# Side-chain swaps in a minibinder against a DUF4158 domain-containing protein

The binder covered a surface of helices and loops on a DUF4158 domain-containing protein from Actinomycetes, where exposed arginines lay among hydrophobic side chains, threonines and aspartates. All structures and binding outcomes here were computed, and no affinity measurement supports them.

Target sequence: MARLRSFPEIGRVELIRHFTLTDADEAFLRKFRTGRNLFGAAVQLCALPWLGYVPDDVSSAPAAAVGRLSQCLGVPMGELRDYGARSQTRTDHLREIAAYAGWRCAAGTMSSSPSRCGA

Starting binder, 70 residues: SPLEEFLKKIRKLDLERRKKIVEEAVEYGKKNGKDEDLINKIYSLLKSLEKEWDEDKMDELDDLIEEVMQ

Computed backbone of the complex, before any changes:
Amino acid sequence: MARLRSFPEIGRVELIRHFTLTDADEAFLRKFRTGRNLFGAAVQLCALPWLGYVPDDVSSAPAAAVGRLSQCLGVPMGELRDYGARSQTRTDHLREIAAYAGWRCAAGTMSSSPSRCGA
Amino acid sequence: SPLEEFLKKIRKLDLERRKKIVEEAVEYGKKNGKDEDLINKIYSLLKSLEKEWDEDKMDELDDLIEEVMQ
């Protein structure tokens, strides 16, 4: 299956709209105990509402998005390189992230305005 | 009711996300000479939404955020 393994390019509007973490997002993400897992989870959290899925190669996230998250979280950009070496870890994280994101999006889903879920 | 409290929390989080996005979007707009009236309208919508949730105003806010970043 030639599913989307890597991230597409991102424009300025999408970058700011989808790669901007709230305090609630950061509080949720800090449950991930290593810089690598924190960073990988952050990329997945932002990608999910932007794309509707998370590409298999999480470390392929656009450089602008990675840099933005690195600055926000205080985690070196290189930490992402090793994220997802074990697919089970990545899949487990994605399940937790989808549950959090779904909770966050409930009002938008109920109103049938999908743009609210992602922003 | 539990449903009403749930919706209040989600709407608050939605608005907090927009506020953070607006901070950066407006900074970009100011640097790129966007109309002050557009920027003022964005802040007016945020202020109104803080007082009372309105789905149409949220939609308008998202449109203006995109416009200011063009």

Initially, binder helix 1 ran across the target from Arg12 and Ile16, past Thr20 and Thr22, to Ala107 and Met110, forming salt bridges with Asp23, Asp25 and Arg68. Helix 3 met the target's Arg12, Val13, Ile16, Arg17 and Arg116. Each mutant was made from, and compared with, the working design, meaning the best one up to that point.

## L7I, I10L and K20R

In helix 1, Leu7 rested on the target's Met110 and Ile10 on its Ala107, while Lys20 lay against its Thr22 and paired with Asp23. Together, the swaps were predicted to impair binding. Arg20 kept the lysine's contacts and added a hydrogen bond to the target's Leu21 backbone, but Ile7 had no lasting partner and Leu10 only grazed the target's Trp103. Lost hydrophobic packing may have been responsible, though no swap was isolated.

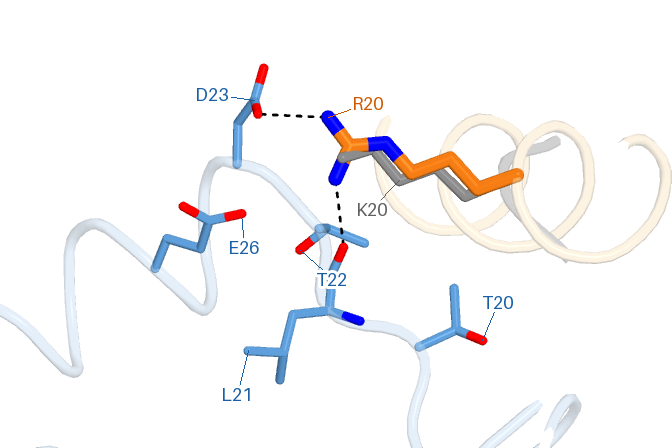
K20R beside target Thr22 and Asp23, with the old side chain gray, the new one orange and target residues blue. Here and below, any dashes link polar atoms that lie close in one sampled model; the discussion ignores those that don't recur across predictions.

## I10Y

This swap put an aromatic ring where the binder's Ile10 had touched the target's Ala107. It was predicted to diminish binding. Tyr10 leaned on the target's Arg104, and the binder shifted, bringing its Leu3 onto Met110 and its Phe6 onto Ala107. The ring was perhaps too large for the original seat.

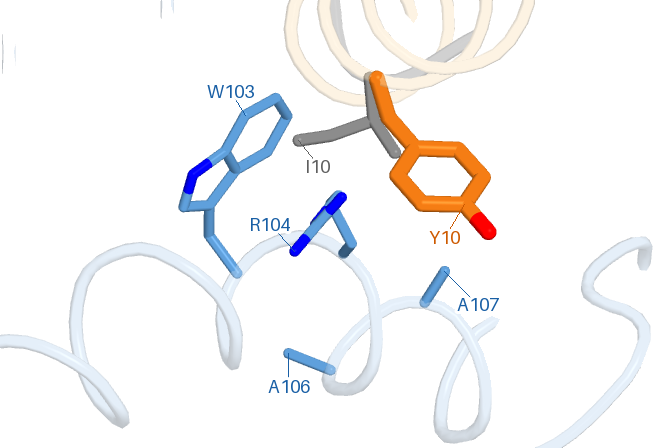
I10Y with target Trp103, Arg104 and Ala107.

## E55Y

Glu55, in helix 3, hydrogen-bonded through its backbone to the target's Arg116. Tyrosine here was predicted to impair binding severely, and no reliable complex emerged. A backbone bond alone does not explain this, though losing an acid near an arginine may have mattered.

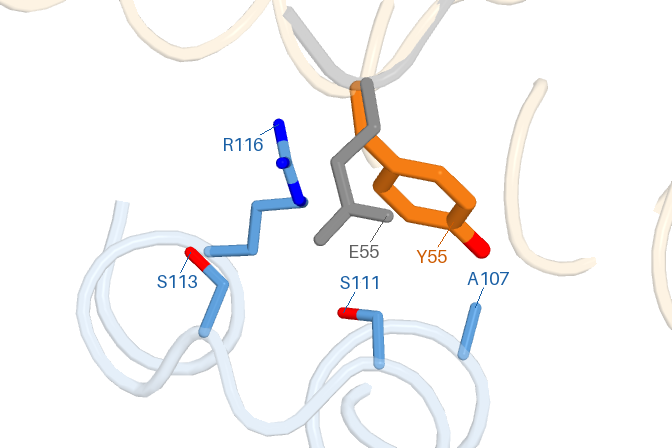
E55Y, overlaid on the earlier pose, near target Ser113 and Arg116.

## D14K

Asp14, in helix 1, only brushed the target's Arg116. Reversing its charge was predicted to boost binding greatly, and the mutant became the working design. Lys14 had no stable partner, but the binder moved: its Leu13 met the target's Tyr100, its Lys20 reached Thr20, and its Glu66 formed a salt bridge with the target's Arg17. Removing an attraction to Arg116 may have let the binder settle into a better position.

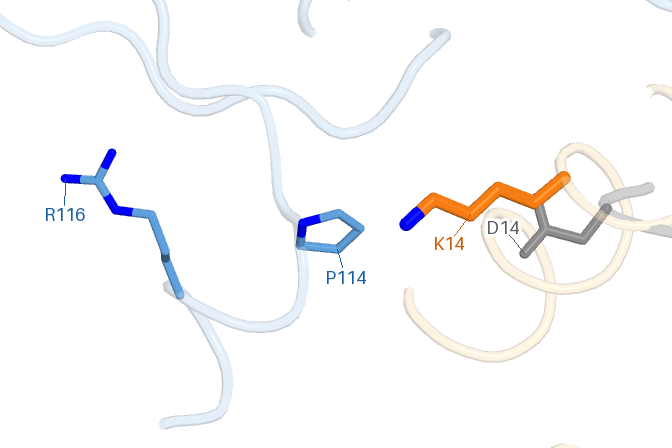
D14K with target Pro114 and Arg116.

## K20P

The binder's Lys20 now touched the target's Thr20, hydrogen-bonded to the Leu21 backbone and paired with Asp23. With proline, the prediction was for sharply diminished binding, and the binder could not be placed with confidence. Proline cannot supply those polar contacts, and its lack of a backbone NH probably disturbed helix 1 too.

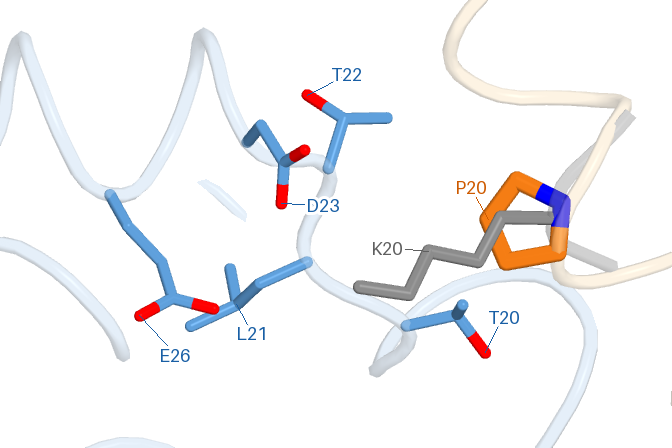
K20P, overlaid on the earlier pose, beside target Thr20, Leu21 and Asp23.

## D62R

Asp62, in helix 3, made a backbone hydrogen bond to the target's Arg17. The swap to arginine was predicted to impair binding heavily, leaving no dependable binding arrangement. A long, positive side chain here may have crowded and repelled the target's arginine.

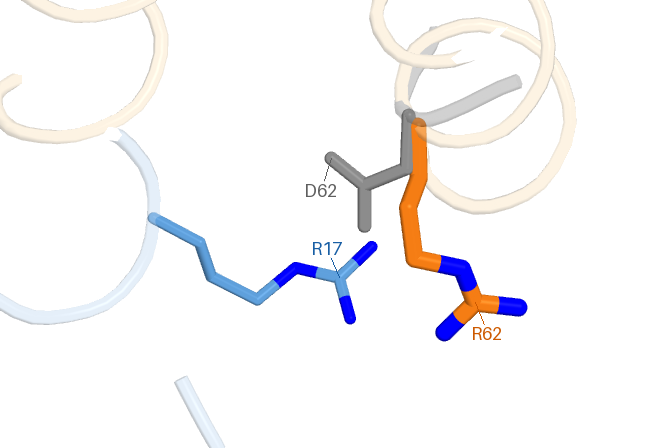
D62R with target Arg17.

## L13Q

Leu13, in helix 1, lay against the target's Tyr100. Glutamine was predicted to diminish binding. It merely skimmed the target's Arg104, and in the shifted complex the binder's Phe6 and Ile10 left Gly102 while its Lys20 left Thr20. Glutamine apparently gave up the Tyr100 contact without finding a useful substitute.

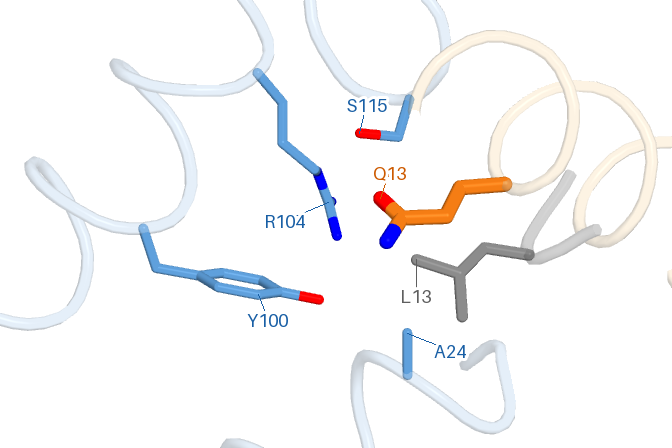
L13Q with target Ala24, Tyr100 and Arg104.

## F6L

The ring of Phe6, in helix 1, covered the target's Gly102. Shrinking it to leucine was predicted to impair binding. Leu6 held no persistent contact, and the binder moved, separating its Lys20 from the target's Thr20. Glycine leaves the backbone exposed, which probably suited a broad ring better than a shorter, branched chain.

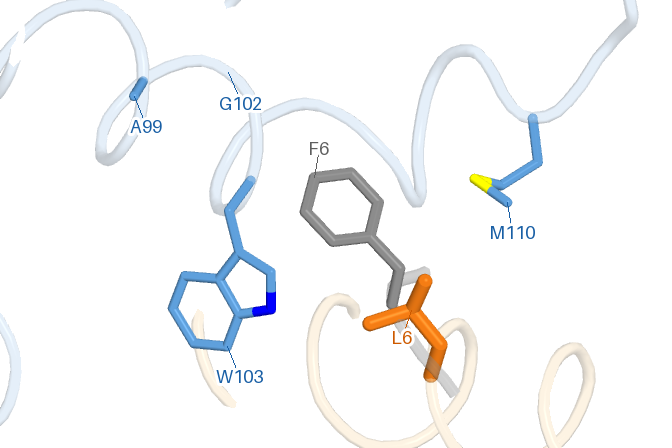
F6L with target Ala99, Gly102 and Trp103.

## K20A, E24D and E66Q

Each of these binder residues formed a salt bridge with the target: Lys20 with Asp23, Glu24 with Arg68 and Glu66 with Arg17. Lys20 also touched the target's Thr20 and Leu21, and Glu24 its Ile16. The combination was predicted to diminish binding drastically and gave no trustworthy complex. Removing or shortening several charged side chains at once plausibly caused this, but their shares could not be separated.

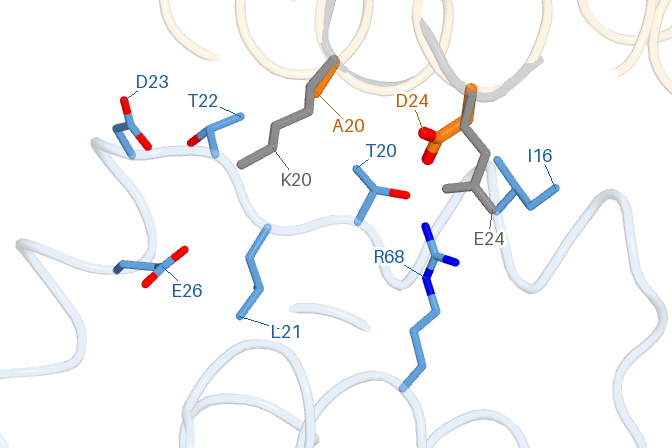
K20A and E24D, overlaid on the earlier pose, with target Ile16, Asp23 and Arg68.

## M69F

Near the end of helix 3, Met69 nestled against the target's Val13 and Ile16, and its backbone hydrogen-bonded to Arg12. Phenylalanine was predicted to impair binding markedly, and the binder's position became uncertain. A rigid ring may have been too bulky for this small hydrophobic patch.

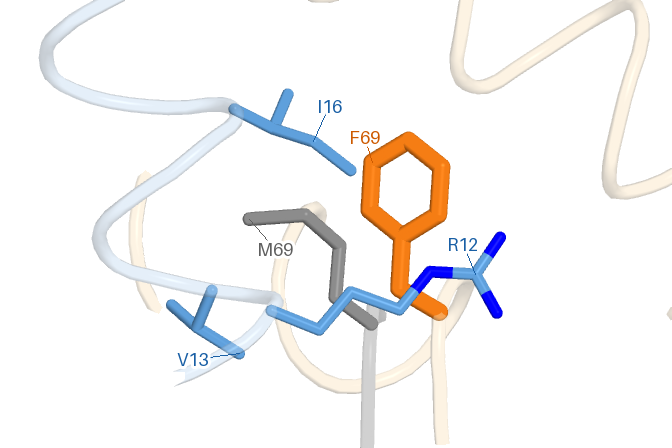
M69F with target Arg12, Val13 and Ile16.

## Y28D

Tyr28, in helix 1, lay along the target's Arg12 and hydrogen-bonded to it. Aspartate was predicted to leave binding essentially unchanged, and Tyr28 was retained. Asp28 formed a salt bridge with Arg12, while the binder's Asp62 exchanged its backbone bond to the target's Arg17 for a salt bridge. Charge pairing seemingly made up for the lost ring.

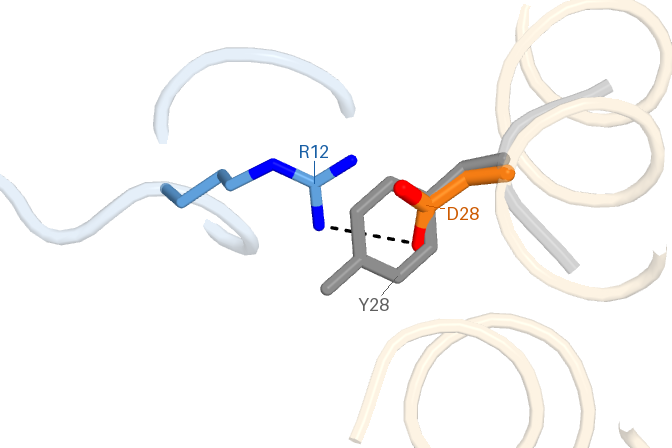
Y28D with target Arg12.

## M69L

This swap placed a branched side chain where the binder's Met69 met the target's Val13 and Ile16. It was predicted to improve binding and was carried forward alongside D14K. Leu69 kept both contacts and the backbone bond to the target's Arg12. The binder's Ile65 gained contact with the target's Arg17, while Asp62 lost its backbone bond there. Leucine, less flexible than methionine and smaller than phenylalanine, may have fitted more snugly.

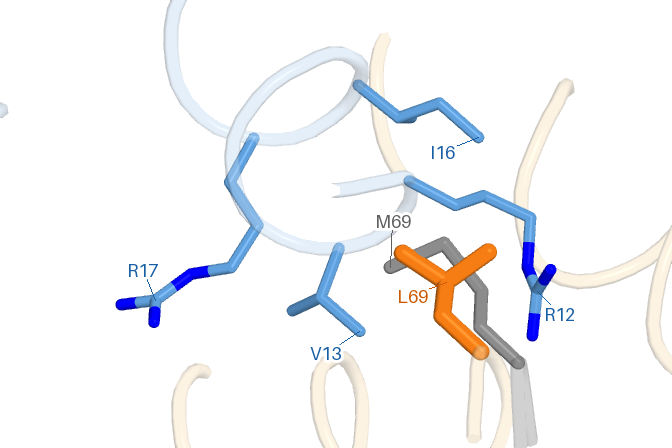
M69L with target Arg12, Val13, Ile16 and Arg17.

## R17L

The binder's Arg17, in helix 1, lay against the target's Thr22. A large drop in binding was predicted for leucine, with no convincing complex. The Thr22 contact alone hardly explains this. In the starting design, however, the arginine had also bonded to the target's Asp25 and Thr20 backbone, suggesting that its reach and charge mattered.

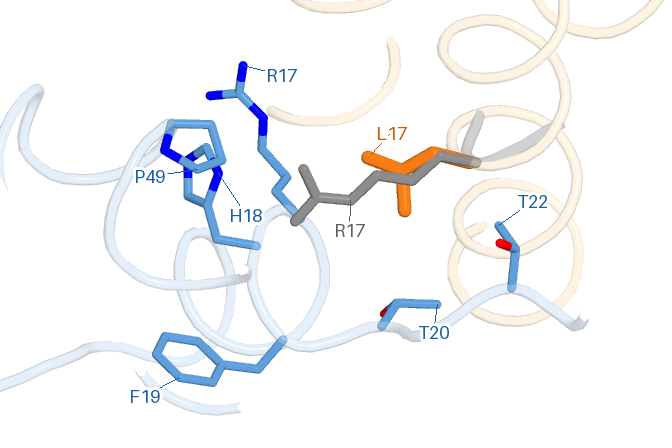
R17L, overlaid on the earlier pose, near target Thr20 and Thr22.

## F6L, L13E and L69M

The binder's Phe6 touched the target's Gly102, Leu13 its Tyr100, and Leu69 its Arg12, Val13 and Ile16. These swaps were predicted to diminish binding steeply. Met69 kept the leucine's contacts, Leu6 had no steady partner, and Glu13 hydrogen-bonded to the target's Thr22 but sat near the like-charged Asp25. The binder shifted, its Ile10 leaving the target's Ala101 and Gly102. Leu6 and Met69 had each been less favorable before, so charge repulsion was at most a partial explanation.

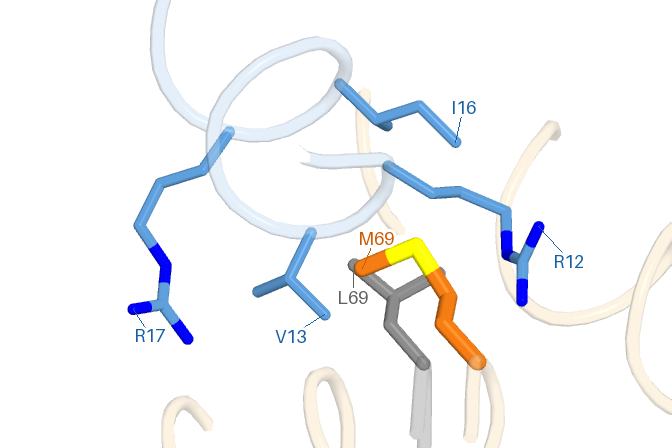
L69M with target Arg12, Val13 and Ile16.

## R17D, I21Y and L69V

The binder's Arg17 touched the target's Thr22, Ile21 sat on the target's Arg17 and Thr20, and Leu69 met its Arg12, Val13 and Ile16. The mutant was predicted to impair binding profoundly and yielded no reliable arrangement. An acid near the target's Asp25, extra bulk at position 21 and reduced reach at position 69 could each have contributed.

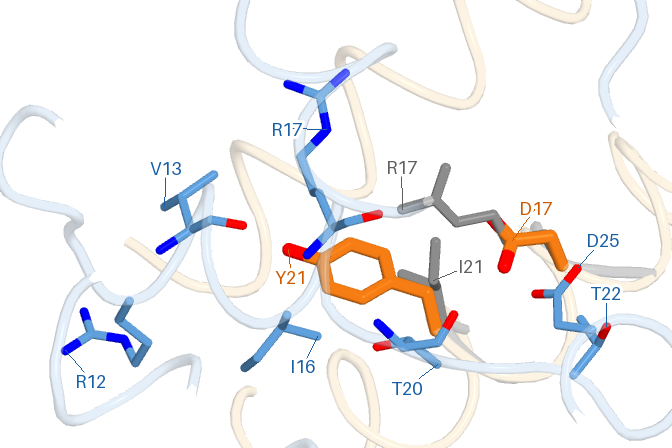
R17D and I21Y, overlaid on the earlier pose, with target Arg17, Thr20, Thr22 and Asp25.

## E24N

Glu24, in helix 1, rested on the target's Ile16 and paired with its Arg68. The shorter, neutral asparagine was predicted to diminish binding. It still touched Ile16 but offered Arg68 only a hydrogen bond. The binder also slid, its Phe6 moving from the target's Gly102 to Ala106 and its Ile10 leaving Ala101 and Gly102. The salt bridge had probably helped hold the helix in register.

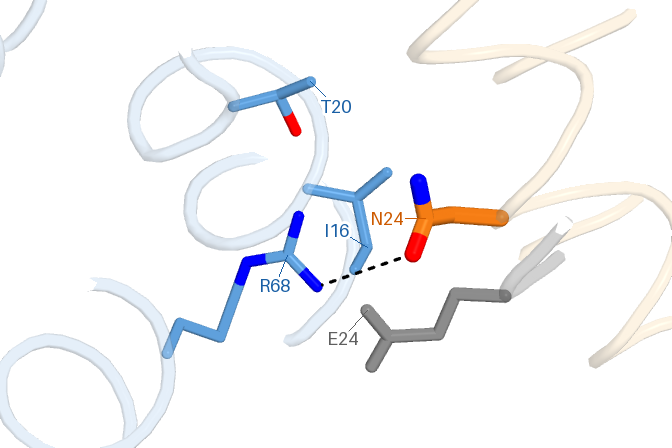
E24N with target Ile16, Thr20 and Arg68.

## F6H, K14I and D62L

The binder's Phe6 covered the target's Gly102, Lys14 lay near the like-charged Arg116, and Asp62 scarcely touched the target's Arg17. Together, the swaps were predicted to impair binding strongly. His6 stayed on Gly102, Leu62 met Arg17 and Ile14 found no regular partner. As the binder shifted, its Ile10, Lys20 and Ile65 lost the target's Ala101, Thr20 and Arg17, respectively. The contacts did not reveal which swap was responsible.

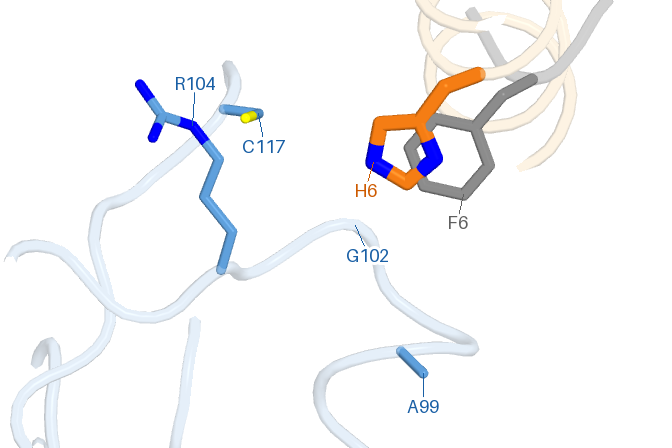
F6H with target Ala99, Gly102 and Arg104.

## L7M, R17M and E24D

In helix 1, Leu7 grazed the target's Cys117 and Gly118, Arg17 touched its Thr22, and Glu24 met its Ile16 and Arg68. Greatly diminished binding was predicted, and the complex could not be modelled confidently. Methionine lacks arginine's charge and aspartate lacks glutamate's reach, so either might have contributed, but none of these swaps was tested alone.

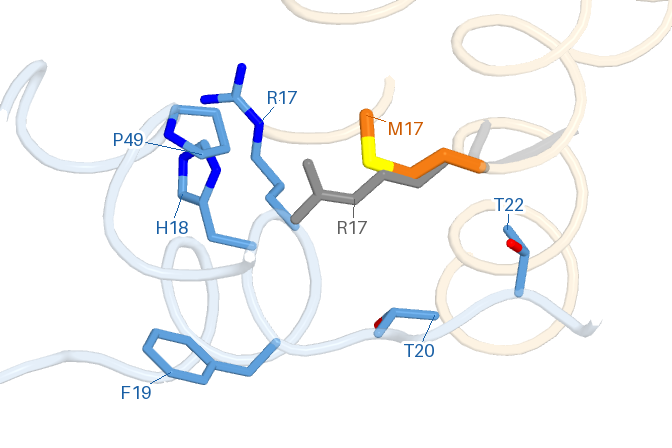
R17M, overlaid on the earlier pose, near target Thr20 and Thr22.

## K9R, L13N and E66K

In helix 1, Lys9 had no consistent partner and Leu13 lay on the target's Tyr100. In helix 3, Glu66 touched the target's Val13 and paired with its Arg17. The combination was predicted to boost binding and became the working design.

Arg9 lay against Tyr100 and hydrogen-bonded to its backbone, while Asn13 hydrogen-bonded to the target's Thr22, Asp25 and Tyr100. Lys66 rested on Val13 and Arg17 despite the like charge. The binder's Ile21 gained the target's Ile16, although Ile10 lost Gly102 and Ile65 lost Arg17. The new hydrogen bonds plausibly outweighed the lost salt bridge, but no single swap could be credited.

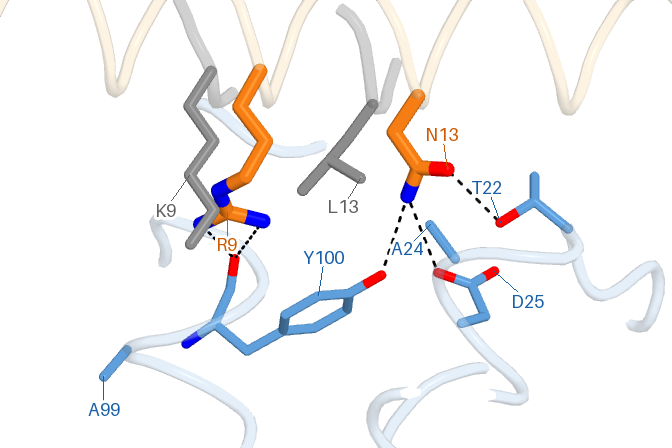
L13N and K9R with target Thr22, Asp25 and Tyr100.

## The design carrying K9R, L13N, D14K, E66K and M69L

This mutant was the best overall. Its interface was modelled with confidence, and it was predicted to bind far better than the starting design.

Final sequence: SPLEEFLKRIRKNKLERRKKIVEEAVEYGKKNGKDEDLINKIYSLLKSLEKEWDEDKMDELDDLIKEVLQ

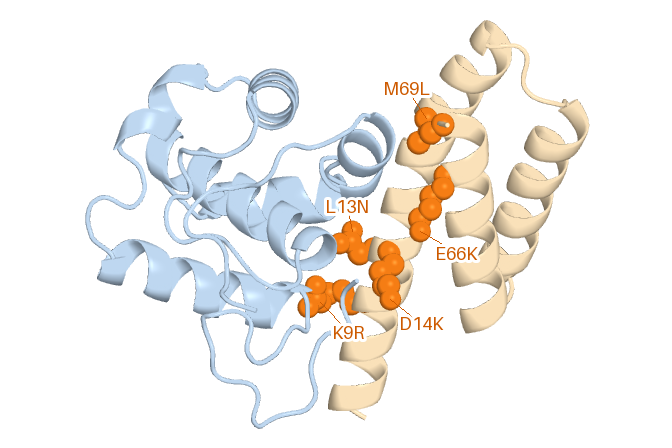
The final complex, with the target pale blue, the binder pale orange and side chains that differ from the start as orange spheres.

## What the predictions favored

Helix 1 carried most of the interface, and the predictions favored long, charged side chains along its middle. The binder's Arg17 reached the target's Thr20, Thr22 and Asp25, Lys20 paired with Asp23, and Glu24 paired with Arg68. Between them, the binder's Ile21 lay on the target's Ile16, Arg17 and Thr20. Either tyrosine or aspartate at position 28 suited the target's Arg12.

Toward the binder's N terminus, the models favored phenylalanine at position 6 over the target's Gly102, isoleucine at 10 and lysine rather than aspartate at 14. Arg9 and Asn13 formed hydrogen bonds around the target's Tyr100, although they were only tried together with Lys66. In helix 3, leucine at 69 best suited the target's Val13 and Ile16, and an acid at 66 proved dispensable in that same combination.

The predictions argued against proline within helix 1, aromatic rings at positions 10, 55 and 69, leucine at 6, glutamine at 13 and arginine at 62. Every mutant that replaced the binder's Arg17, Lys20 or Glu24 was predicted to bind less well, although several carried other swaps too.